# Substitutions in a minibinder against a Chamaesiphon DUF4926 protein

The target is a DUF4926 domain-containing protein from an unclassified Chamaesiphon.

Target sequence: MKNPELFDVIELLIDLPAHSLCAGDRGAICEEYGNSQYEVEFTNSDGESIALVALSIDSFVIVWRSASKTWVPIAEKIQAILSALPEDNLSKVFEFARSVHNERISA

Starting binder, 93 residues: SIEERIRELARAVDRAAREAGLDPRRVDVKADPEALNYAEEILRDIREALSRMSPKGGTQIIDVEVAGREFIVGIFLHRRDLRVVIKRADDSQ

In silico complex, binder last:
């Protein structure tokens, strides 16, 4: 995964119940702390602030890059997630991908 | 001196936020030093963005072009803590 930068939009990969946040929630990076730590402001569907949280790079994926103003392609997001997974988890991902391929035929 | 100019910009942002009805408890401004040379122009765009911001908070990321230079400005409001970050866009083709 390319390094997160100020103003990038990220998507959580984990639940953060202490902040009432779930995996899939999105926020914008407002500060870089170094050591792969970032401060992120999360907003609801109305654009209102719901949380300000310090996060490790391992807990999110970049979905929109502010420098280029482009959405991150789904394949790149998947690759970023996979790069941190152990072999057992990668095998599960492969099995799911095969299942989705078969579902394409069934739908 | 850079620190003094940032504090001046923070006070101006605080005034603009209050004029917009946001009433922040704390205003923090971080800016690339070059941005301080164009503070009045950048502040004009910040004021406009603050006028659109909900008192319940939110995030706005805006582009400001002045004197052939581009800056990216992040405006973050959470529980009346207002943070403004100004960074020179280094993108020259």
């Amino acid at each position: 995964m390319k390094n997160p930068e100020l103003f990038d939009v990220i998507e959580l990969l984990i639940d953060l119940p202490a902040h009432s946040l779930c995996a899939g929630d999105r926020g914008a990076i407002c500060e870089e702390y170094g050591n792969s730590q970032y401060e992120v402001e999360f907003t609801n569907s109305d654009g209102e602030s719901i949380a300000l949280v310090a996060l490790s790079i391992d807990s999110f994926v970049i979905v929109w890059r502010s420098a280029s103003k482009t959405w991150v392609p789904i394949a790149e997001k998947i690759q970023a997630i996979l790069s941190a997974l152990p072999e057992d988890n990668l095998s599960k991902v492969f099995e799911f991908a095969r299942s989705v391929h078969n579902e394409r035929i069934s739908a | 001196s850079i620190e003094e100019r940032i504090r001046e910009l923070a006070r101006a942002v605080d005034r603009a936020a209050r004029e917009a009805g946001l009433d922040p408890r704390r205003v923090d401004v971080k800016a690339d030093p070059e941005a301080l040379n164009y503070a009045e122009e950048i502040l004009r765009d910040i004021r406009e963005a603050l006028s659109r911001m909900s008192p319940k908070g939110g995030t706005q990321i805006i582009d400001v072009e002045v004197a052939g230079r581009e800056f990216i400005v992040g405006i973050f409001l959470h529980r009346r803590d207002l943070r403004v970050v100004i960074k020179r866009a280094d993108d020259s083709q």

All structures here are computed rather than measured, so every effect on binding is a prediction.

## 1. Ser54 to Ala and Gly58 to Ala

Is changing the binder's Ser54 and Gly58 to Ala a gain, a loss or neutral for binding? A predicted loss, and the starting design remains the parent. Both are loop residues: Ser54 grazes the target's Glu48, while Gly58 lies lightly against its Glu41, Thr43 and Gly47 to Ser49. The mutant has no reliable bound model. An added methyl group may crowd position 58, but the two substitutions cannot be judged separately.

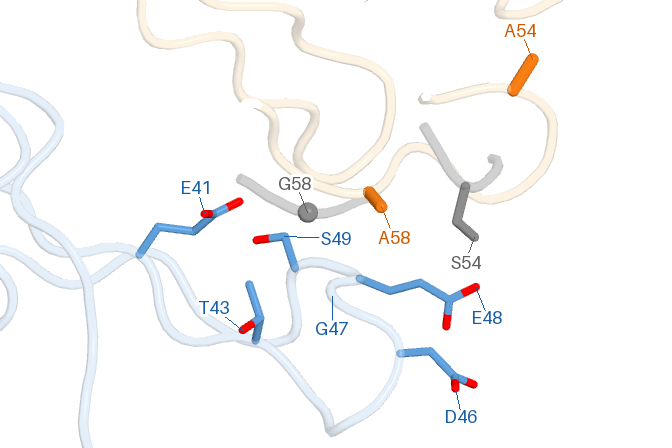
Gly58 to Ala and Ser54 to Ala near target Glu41, Thr43 and Asp46 to Ser49, with old side chains gray, new ones orange and target residues blue. Here and below, any dashes link polar atoms that lie close in one sampled model; the text follows the consensus of the predictions, so the two can differ.

## 2. Ile72 to Glu and Ser92 to Ile

How should we characterise the effect of Ile72 to Glu with Ser92 to Ile? Very favourable: predicted binding improves greatly, and this mutant becomes the parent. On the binder's third strand, Ile72 simply rests against the target's Phe7. Glu keeps that contact, while its carboxylate hydrogen-bonds to target Ser66 and forms a salt bridge with target Lys69. The binder's Lys87 also settles against target Leu6 and Phe7. Loop position 92 makes no lasting contact as Ser or Ile, so Glu72 is the likelier contributor, though it is not tested alone.

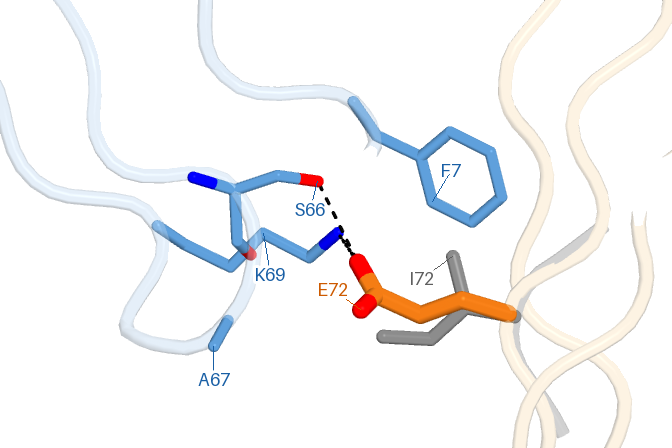
Ile72 to Glu beside target Phe7, Ser66, Ala67 and Lys69.

## 3. Phe76 to Ile

What consequence does Phe76 to Ile have for binding? It is predicted to become much weaker, so Phe stays. From the third strand, the parent's ring covers the target's Phe7, Ala28, Ile29, Cys30 and Glu41. The mutant cannot be placed on the target with confidence. Ile is hydrophobic too, but its shorter, branched shape probably cannot cover this broad patch.

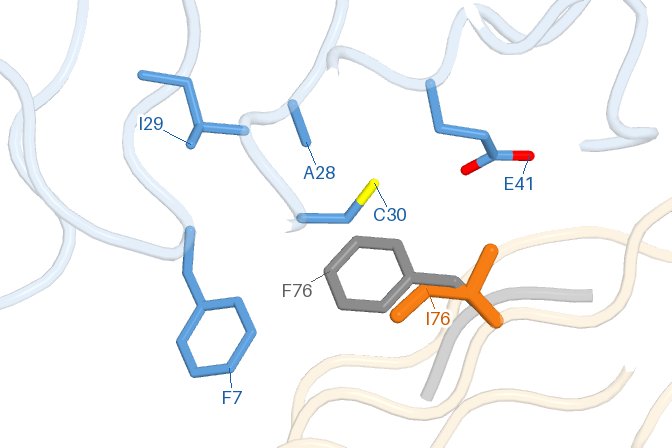
Phe76 to Ile with target Phe7, Ala28, Ile29, Cys30 and Glu41.

## 4. Lys56 to His

Is Lys56 to His an upgrade over the parent? No, it is a steep predicted downgrade and is dropped. The binder's Lys56 sits in a loop and lies against the target's Glu48; with His, no dependable complex emerges. A long, flexible, positive side chain plausibly suits this acidic neighbour better than a short, mostly neutral ring, although the parent shows no salt bridge here.

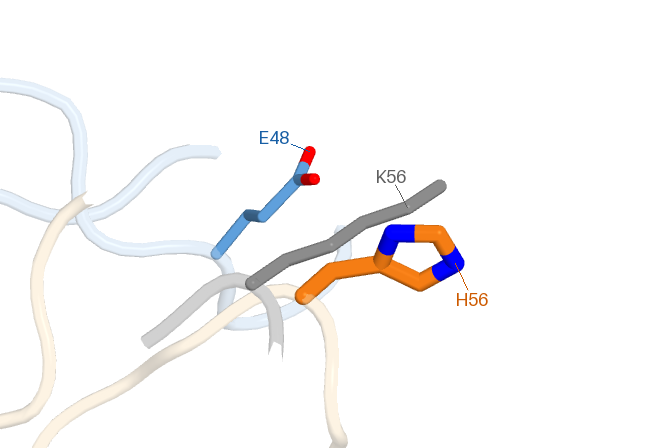
Lys56 to His next to target Glu48.

## 5. Leu77 to Phe

Is Leu77 to Phe harmful or helpful to the complex? Very harmful, by prediction, so Leu stays. This third-strand residue only brushes the target's Glu41 and Ser49, and Phe does the same. The contacts therefore do not explain the loss. The larger ring might disturb the binder's own packing, but that is conjecture.

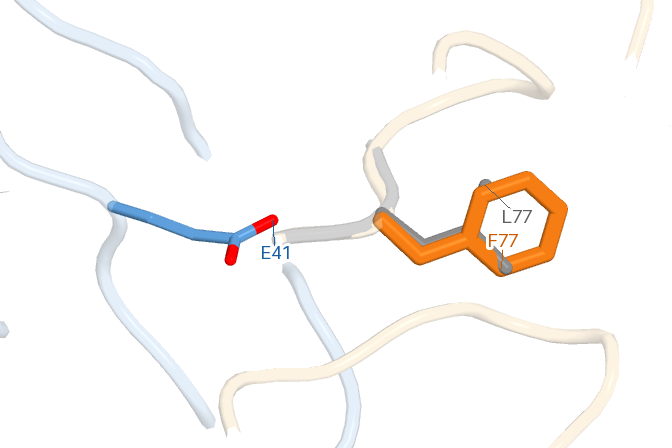
Leu77 to Phe near target Glu41.

## 6. His78 to Tyr

Does His78 to Tyr count as a gain, a loss or neutral? A large predicted loss, and the parent stands. On the third strand, His78 hydrogen-bonds to the target's Ser49 and leans on its Ala51 and Leu52. The Tyr mutant finds no convincing binding position. Tyr can also hydrogen-bond, but its hydroxyl lies farther out on a bigger ring, which may be too long for this site.

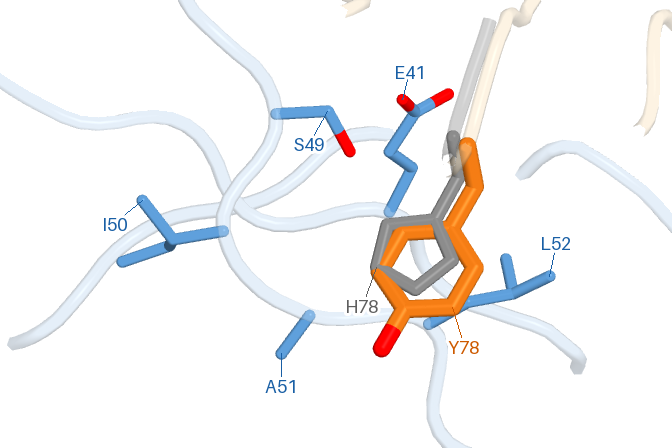
His78 to Tyr with target Glu41 and Ser49 to Leu52.

## 7. Thr59 to Tyr

How would you describe the effect of Thr59 to Tyr? Favourable: modelled binding improves, and this mutant is the new parent. On the second strand, Thr59 hydrogen-bonds to the target's Glu41. Tyr gives up that bond and lies across target Ala28, Glu41 and Thr43.

The neighbours adjust as well. The binder's Phe76 loses touch with Glu41, but the backbones of its Gly58 and Leu77 now hydrogen-bond to that target residue. Binder Lys56 also gains a backbone-to-backbone hydrogen bond with target Ser49. The ring appears to add packing while the main chain takes over the job of satisfying the acid.

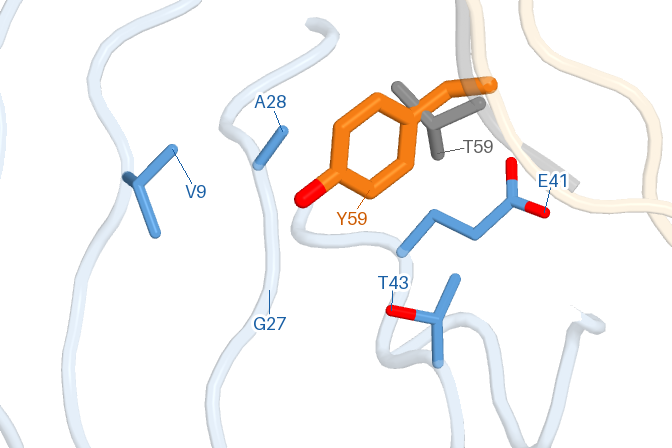
Thr59 to Tyr with target Val9, Gly27, Ala28, Glu41 and Thr43.

## 8. Ser54 to Asp and Gly74 to Met

What happens to binding with Ser54 to Asp and Gly74 to Met? It is expected to weaken sharply, and neither is kept. In the parent, loop residue Ser54 skims the target's Glu48, and third-strand Gly74 skims its Phe7. The mutant yields no trustworthy complex. Asp could repel Glu48, Met could collide with Phe7, or both; this pair cannot tell us which.

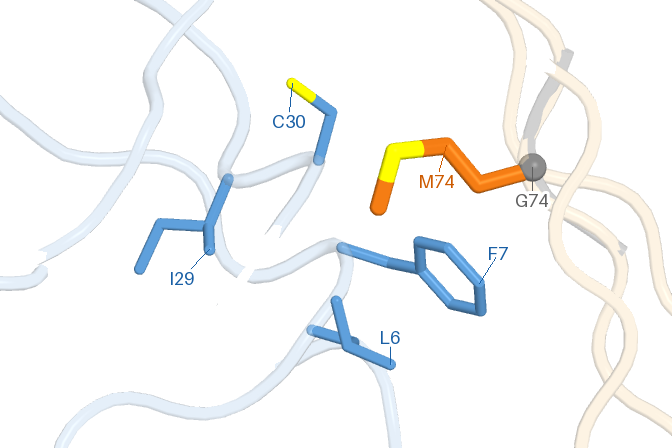
Gly74 to Met, laid onto the parent's pose, near target Leu6, Phe7, Ile29 and Cys30.

## 9. Ile61 to Trp and Ile92 to Trp

Do Ile61 to Trp and Ile92 to Trp upgrade the parent? No, they are a major predicted downgrade and are discarded. Ile61, on the second strand, packs against the target's Phe7, and in this parent Ile92 rests on the target loop at Ala67 and Ser68. The mutant's placement is uncertain. Either bulky indole could prevent a close fit, so neither takes the blame alone.

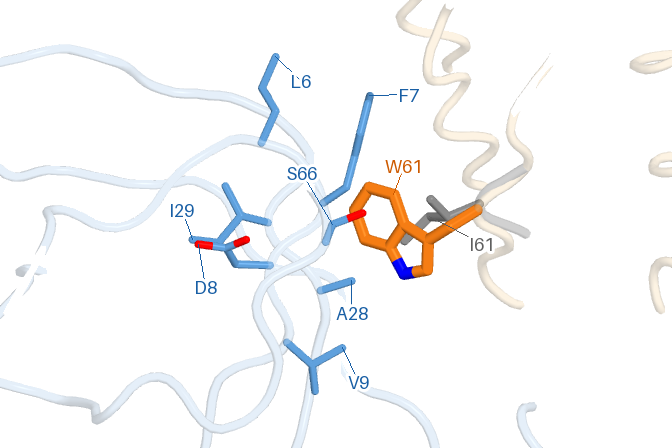
Ile61 to Trp, laid onto the parent's pose, with target Leu6 to Val9, Ala28, Ile29 and Ser66.

## 10. Asn37 to Asp

Does Asn37 to Asp harm or help the complex? Neither: the prediction is roughly neutral, and the parent is retained. Position 37 lies on the binder's second helix and has no persistent target contact with either residue. The new negative charge is presumably too far from the interface to matter.

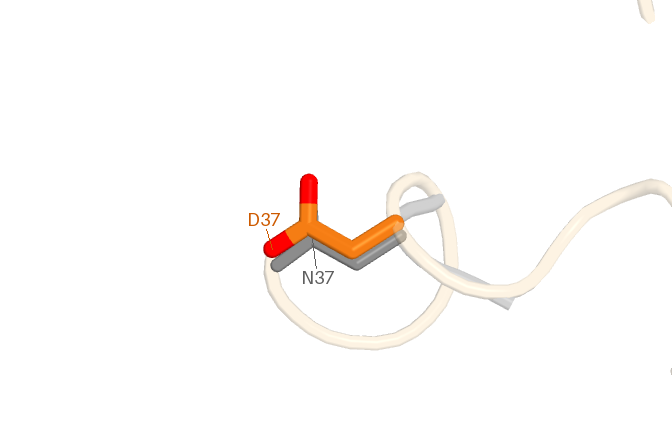
Asn37 to Asp, with no target residue close enough to be drawn.

## 11. Ile61 to Ala

Gain, loss or neutral: which describes Ile61 to Ala? A heavy predicted loss, so Ile stays. The parent's Ile61 presses on the target's Phe7, whereas the Ala mutant has no credible bound arrangement. A lone methyl group probably falls short of the ring and leaves a gap in the hydrophobic packing.

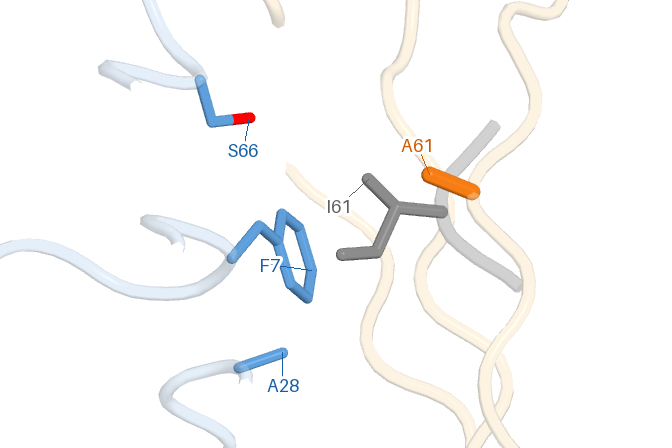
Ile61 to Ala with target Phe7, Ala28 and Ser66.

## 12. Gly74 to Tyr

How should we characterise Gly74 to Tyr? Very unfavourable: computed binding suffers greatly, and Gly is kept. Gly74 makes only glancing contact with the target's Phe7, and with Tyr the complex cannot be modelled reliably. A light contact need not mean spare room. The absence of a side chain may be what lets Phe7 approach the binder's sheet, which would also fit the earlier mutant carrying Met here.

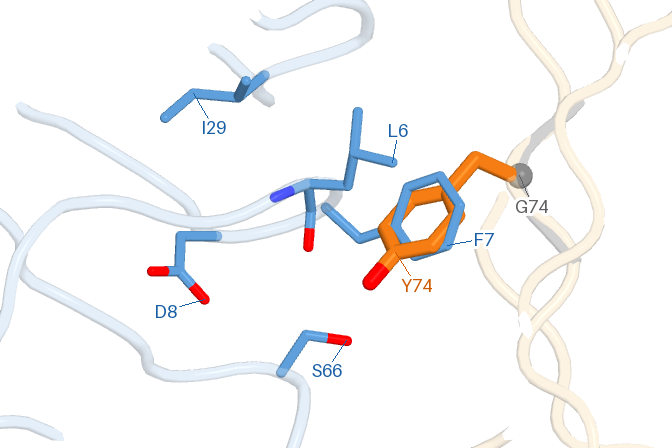
Gly74 to Tyr, laid onto the parent's pose, with target Leu6, Phe7, Asp8, Ile29 and Ser66.

## 13. His78 to Ser

What consequence does His78 to Ser have for binding? Essentially none is predicted, and the parent keeps His. Ser preserves the hydrogen bond to the target's Ser49 and the contact with its Leu52, but loses its Ala51. Elsewhere, binder Ser54 gains a hydrogen bond to target Glu48. Taken with the Tyr result, this suggests that position 78 needs a compact hydrogen-bonding group more than a ring.

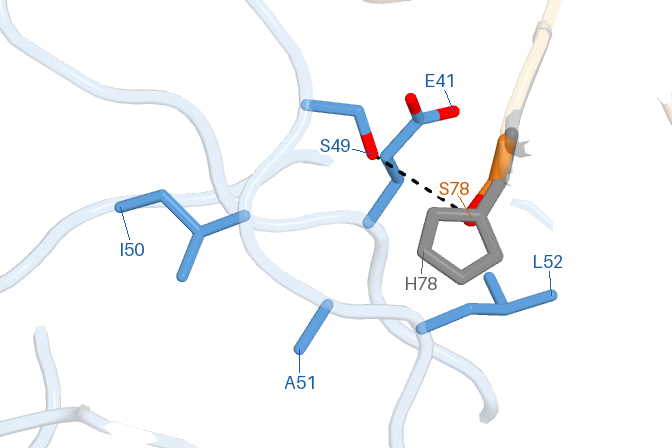
His78 to Ser with target Glu41 and Ser49 to Leu52.

## 14. Ile61 to Val

Is Ile61 to Val an upgrade? No, it is a predicted sideways move and is not adopted. Val still reaches the target's Phe7, and the binder's Phe76 regains contact with target Glu41. Like Ile, Val is a branched hydrophobe well suited to a strand. One carbon fewer seems tolerable here, whereas trimming to Ala goes too far.

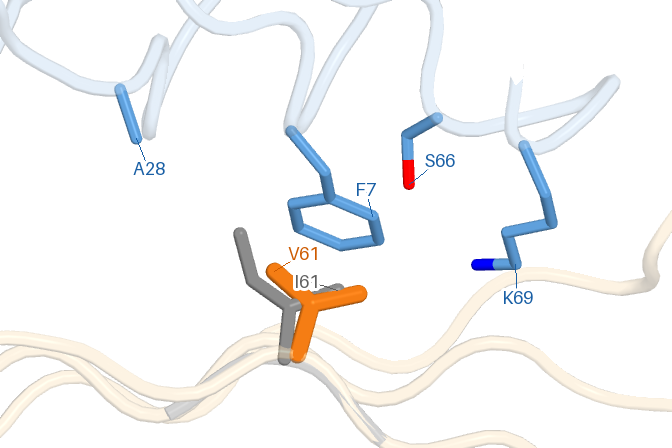
Ile61 to Val with target Phe7, Ala28, Ser66 and Lys69.

## 15. Tyr59 to Leu and Glu72 to Arg

Are Tyr59 to Leu and Glu72 to Arg harmful or helpful together? Severely harmful in the prediction, so the parent holds. Tyr59 covers the target's Ala28, Glu41 and Thr43, while Glu72 engages its Phe7, Ser66 and Lys69. No well-defined complex is found for the mutant. Arg would put a positive charge beside Lys69, and Leu lacks the flat ring, but their shares of the loss are unknown.

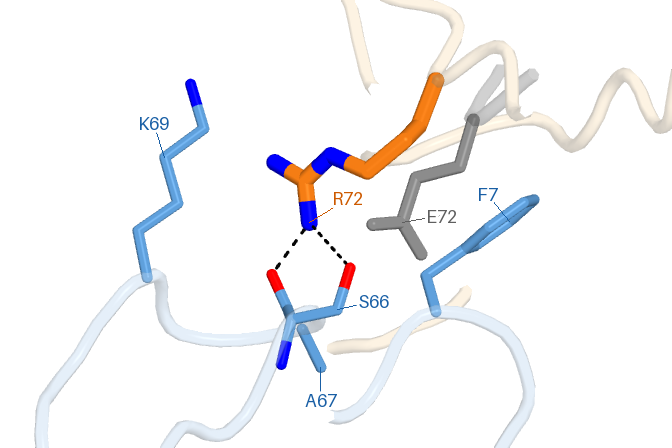
Glu72 to Arg beside target Phe7, Ser66, Ala67 and Lys69.

## 16. Glu72 to Asp and Val85 to Ser

Would you label Glu72 to Asp with Val85 to Ser a gain, a loss or neutral? A large predicted loss, and both are set aside. Asp keeps the contact with the target's Phe7 and the salt bridge to its Lys69, but loses the hydrogen bond to its Ser66. On the fourth strand, Ser85 touches Phe7 as Val did.

New contacts, from binder Ile61, Phe76 and Arg83 to target Trp64, Glu41 and Glu39 respectively, do not rescue the mutant. The shorter acid, the polar hydroxyl beside an aromatic ring, or both may be responsible.

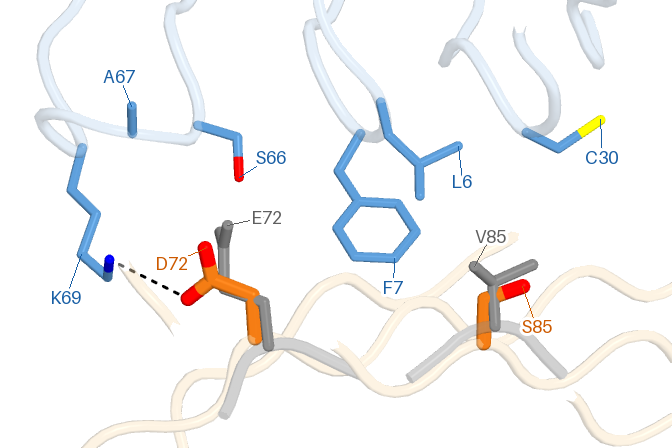
Glu72 to Asp and Val85 to Ser with target Leu6, Phe7, Cys30, Ser66, Ala67 and Lys69.

## 17. Lys56 to Ala

What is the effect of Lys56 to Ala? Strongly unfavourable for predicted binding, so Lys remains. Ala still touches the target's Glu48, but the backbone hydrogen bond to its Ser49 disappears. The binder's Arg83 leaves target Cys30 and gains a salt bridge with target Glu39, while binder Phe76 picks up target Glu41. Since His also fares badly, the length and charge of Lys may help hold this loop against the target.

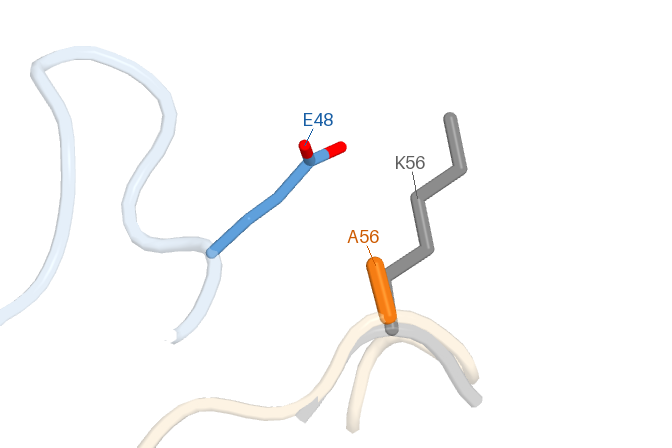
Lys56 to Ala next to target Glu48.

## 18. Asp63 to Glu and Val85 to Ser

What follows for binding from Asp63 to Glu with Val85 to Ser? It is predicted to become far weaker, and the parent is unchanged. Asp63, on the second strand, forms a salt bridge with the target's Lys69, and Val85 packs against its Phe7. The mutant gives no secure binding mode. Glu keeps the charge but may misplace it. Ser85 is common to this loss and an earlier one, which makes it suspect, though it is never tested alone.

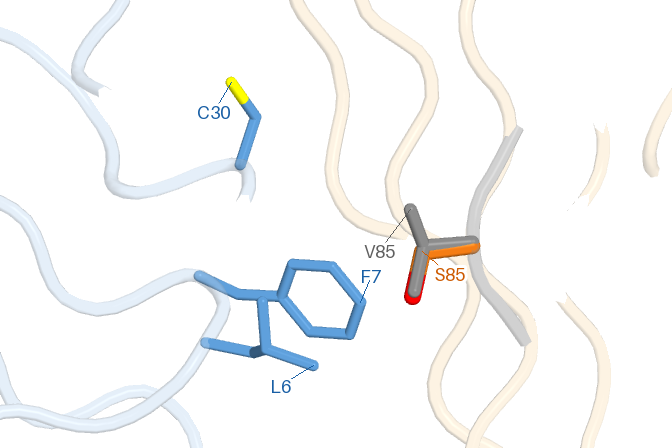
Val85 to Ser, laid onto the parent's pose, near target Leu6, Phe7 and Cys30.

## What this target wants

The best design carries Thr59 to Tyr, Ile72 to Glu and Ser92 to Ile. It is predicted to bind far better than the starting design, with a confidently modelled interface.

Final binder: SIEERIRELARAVDRAAREAGLDPRRVDVKADPEALNYAEEILRDIREALSRMSPKGGYQIIDVEVAGREFEVGIFLHRRDLRVVIKRADDIQ

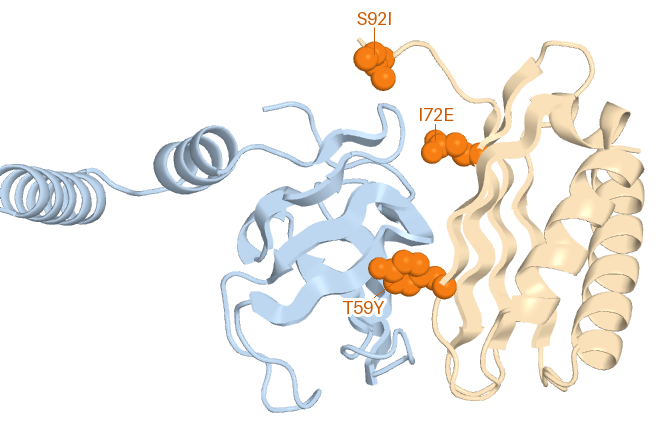
The whole final complex, with the target pale blue, the binder pale orange and side chains that differ from the start as orange spheres.

The predictions favour a close, largely hydrophobic fit around the target's Phe7. On the binder, that means Phe at 76, Ile or Val at 61, Gly at 74 and probably Val at 85, with Lys87 alongside. Tyr at 59 extends the packing to target Ala28, Glu41 and Thr43, accompanied by backbone hydrogen bonds to Glu41.

Around this centre, the favoured design matches charges. Binder Asp63 and Glu72 pair with target Lys69, and Glu72 also reaches target Ser66. Binder Lys30 and Arg83 pair with target Glu31, though neither is varied here. Near target Glu48 and Ser49, the models prefer Lys at binder position 56 and a compact hydrogen-bonding residue, His or Ser, at 78.

The predictions argue against large rings at binder positions 74, 77 and 78, against Ile at 76 or Ala at 61, and against His or Ala at 56. More tentatively, because the evidence comes from paired substitutions, they also discourage altering the acids at 63 and 72 or making position 85 polar.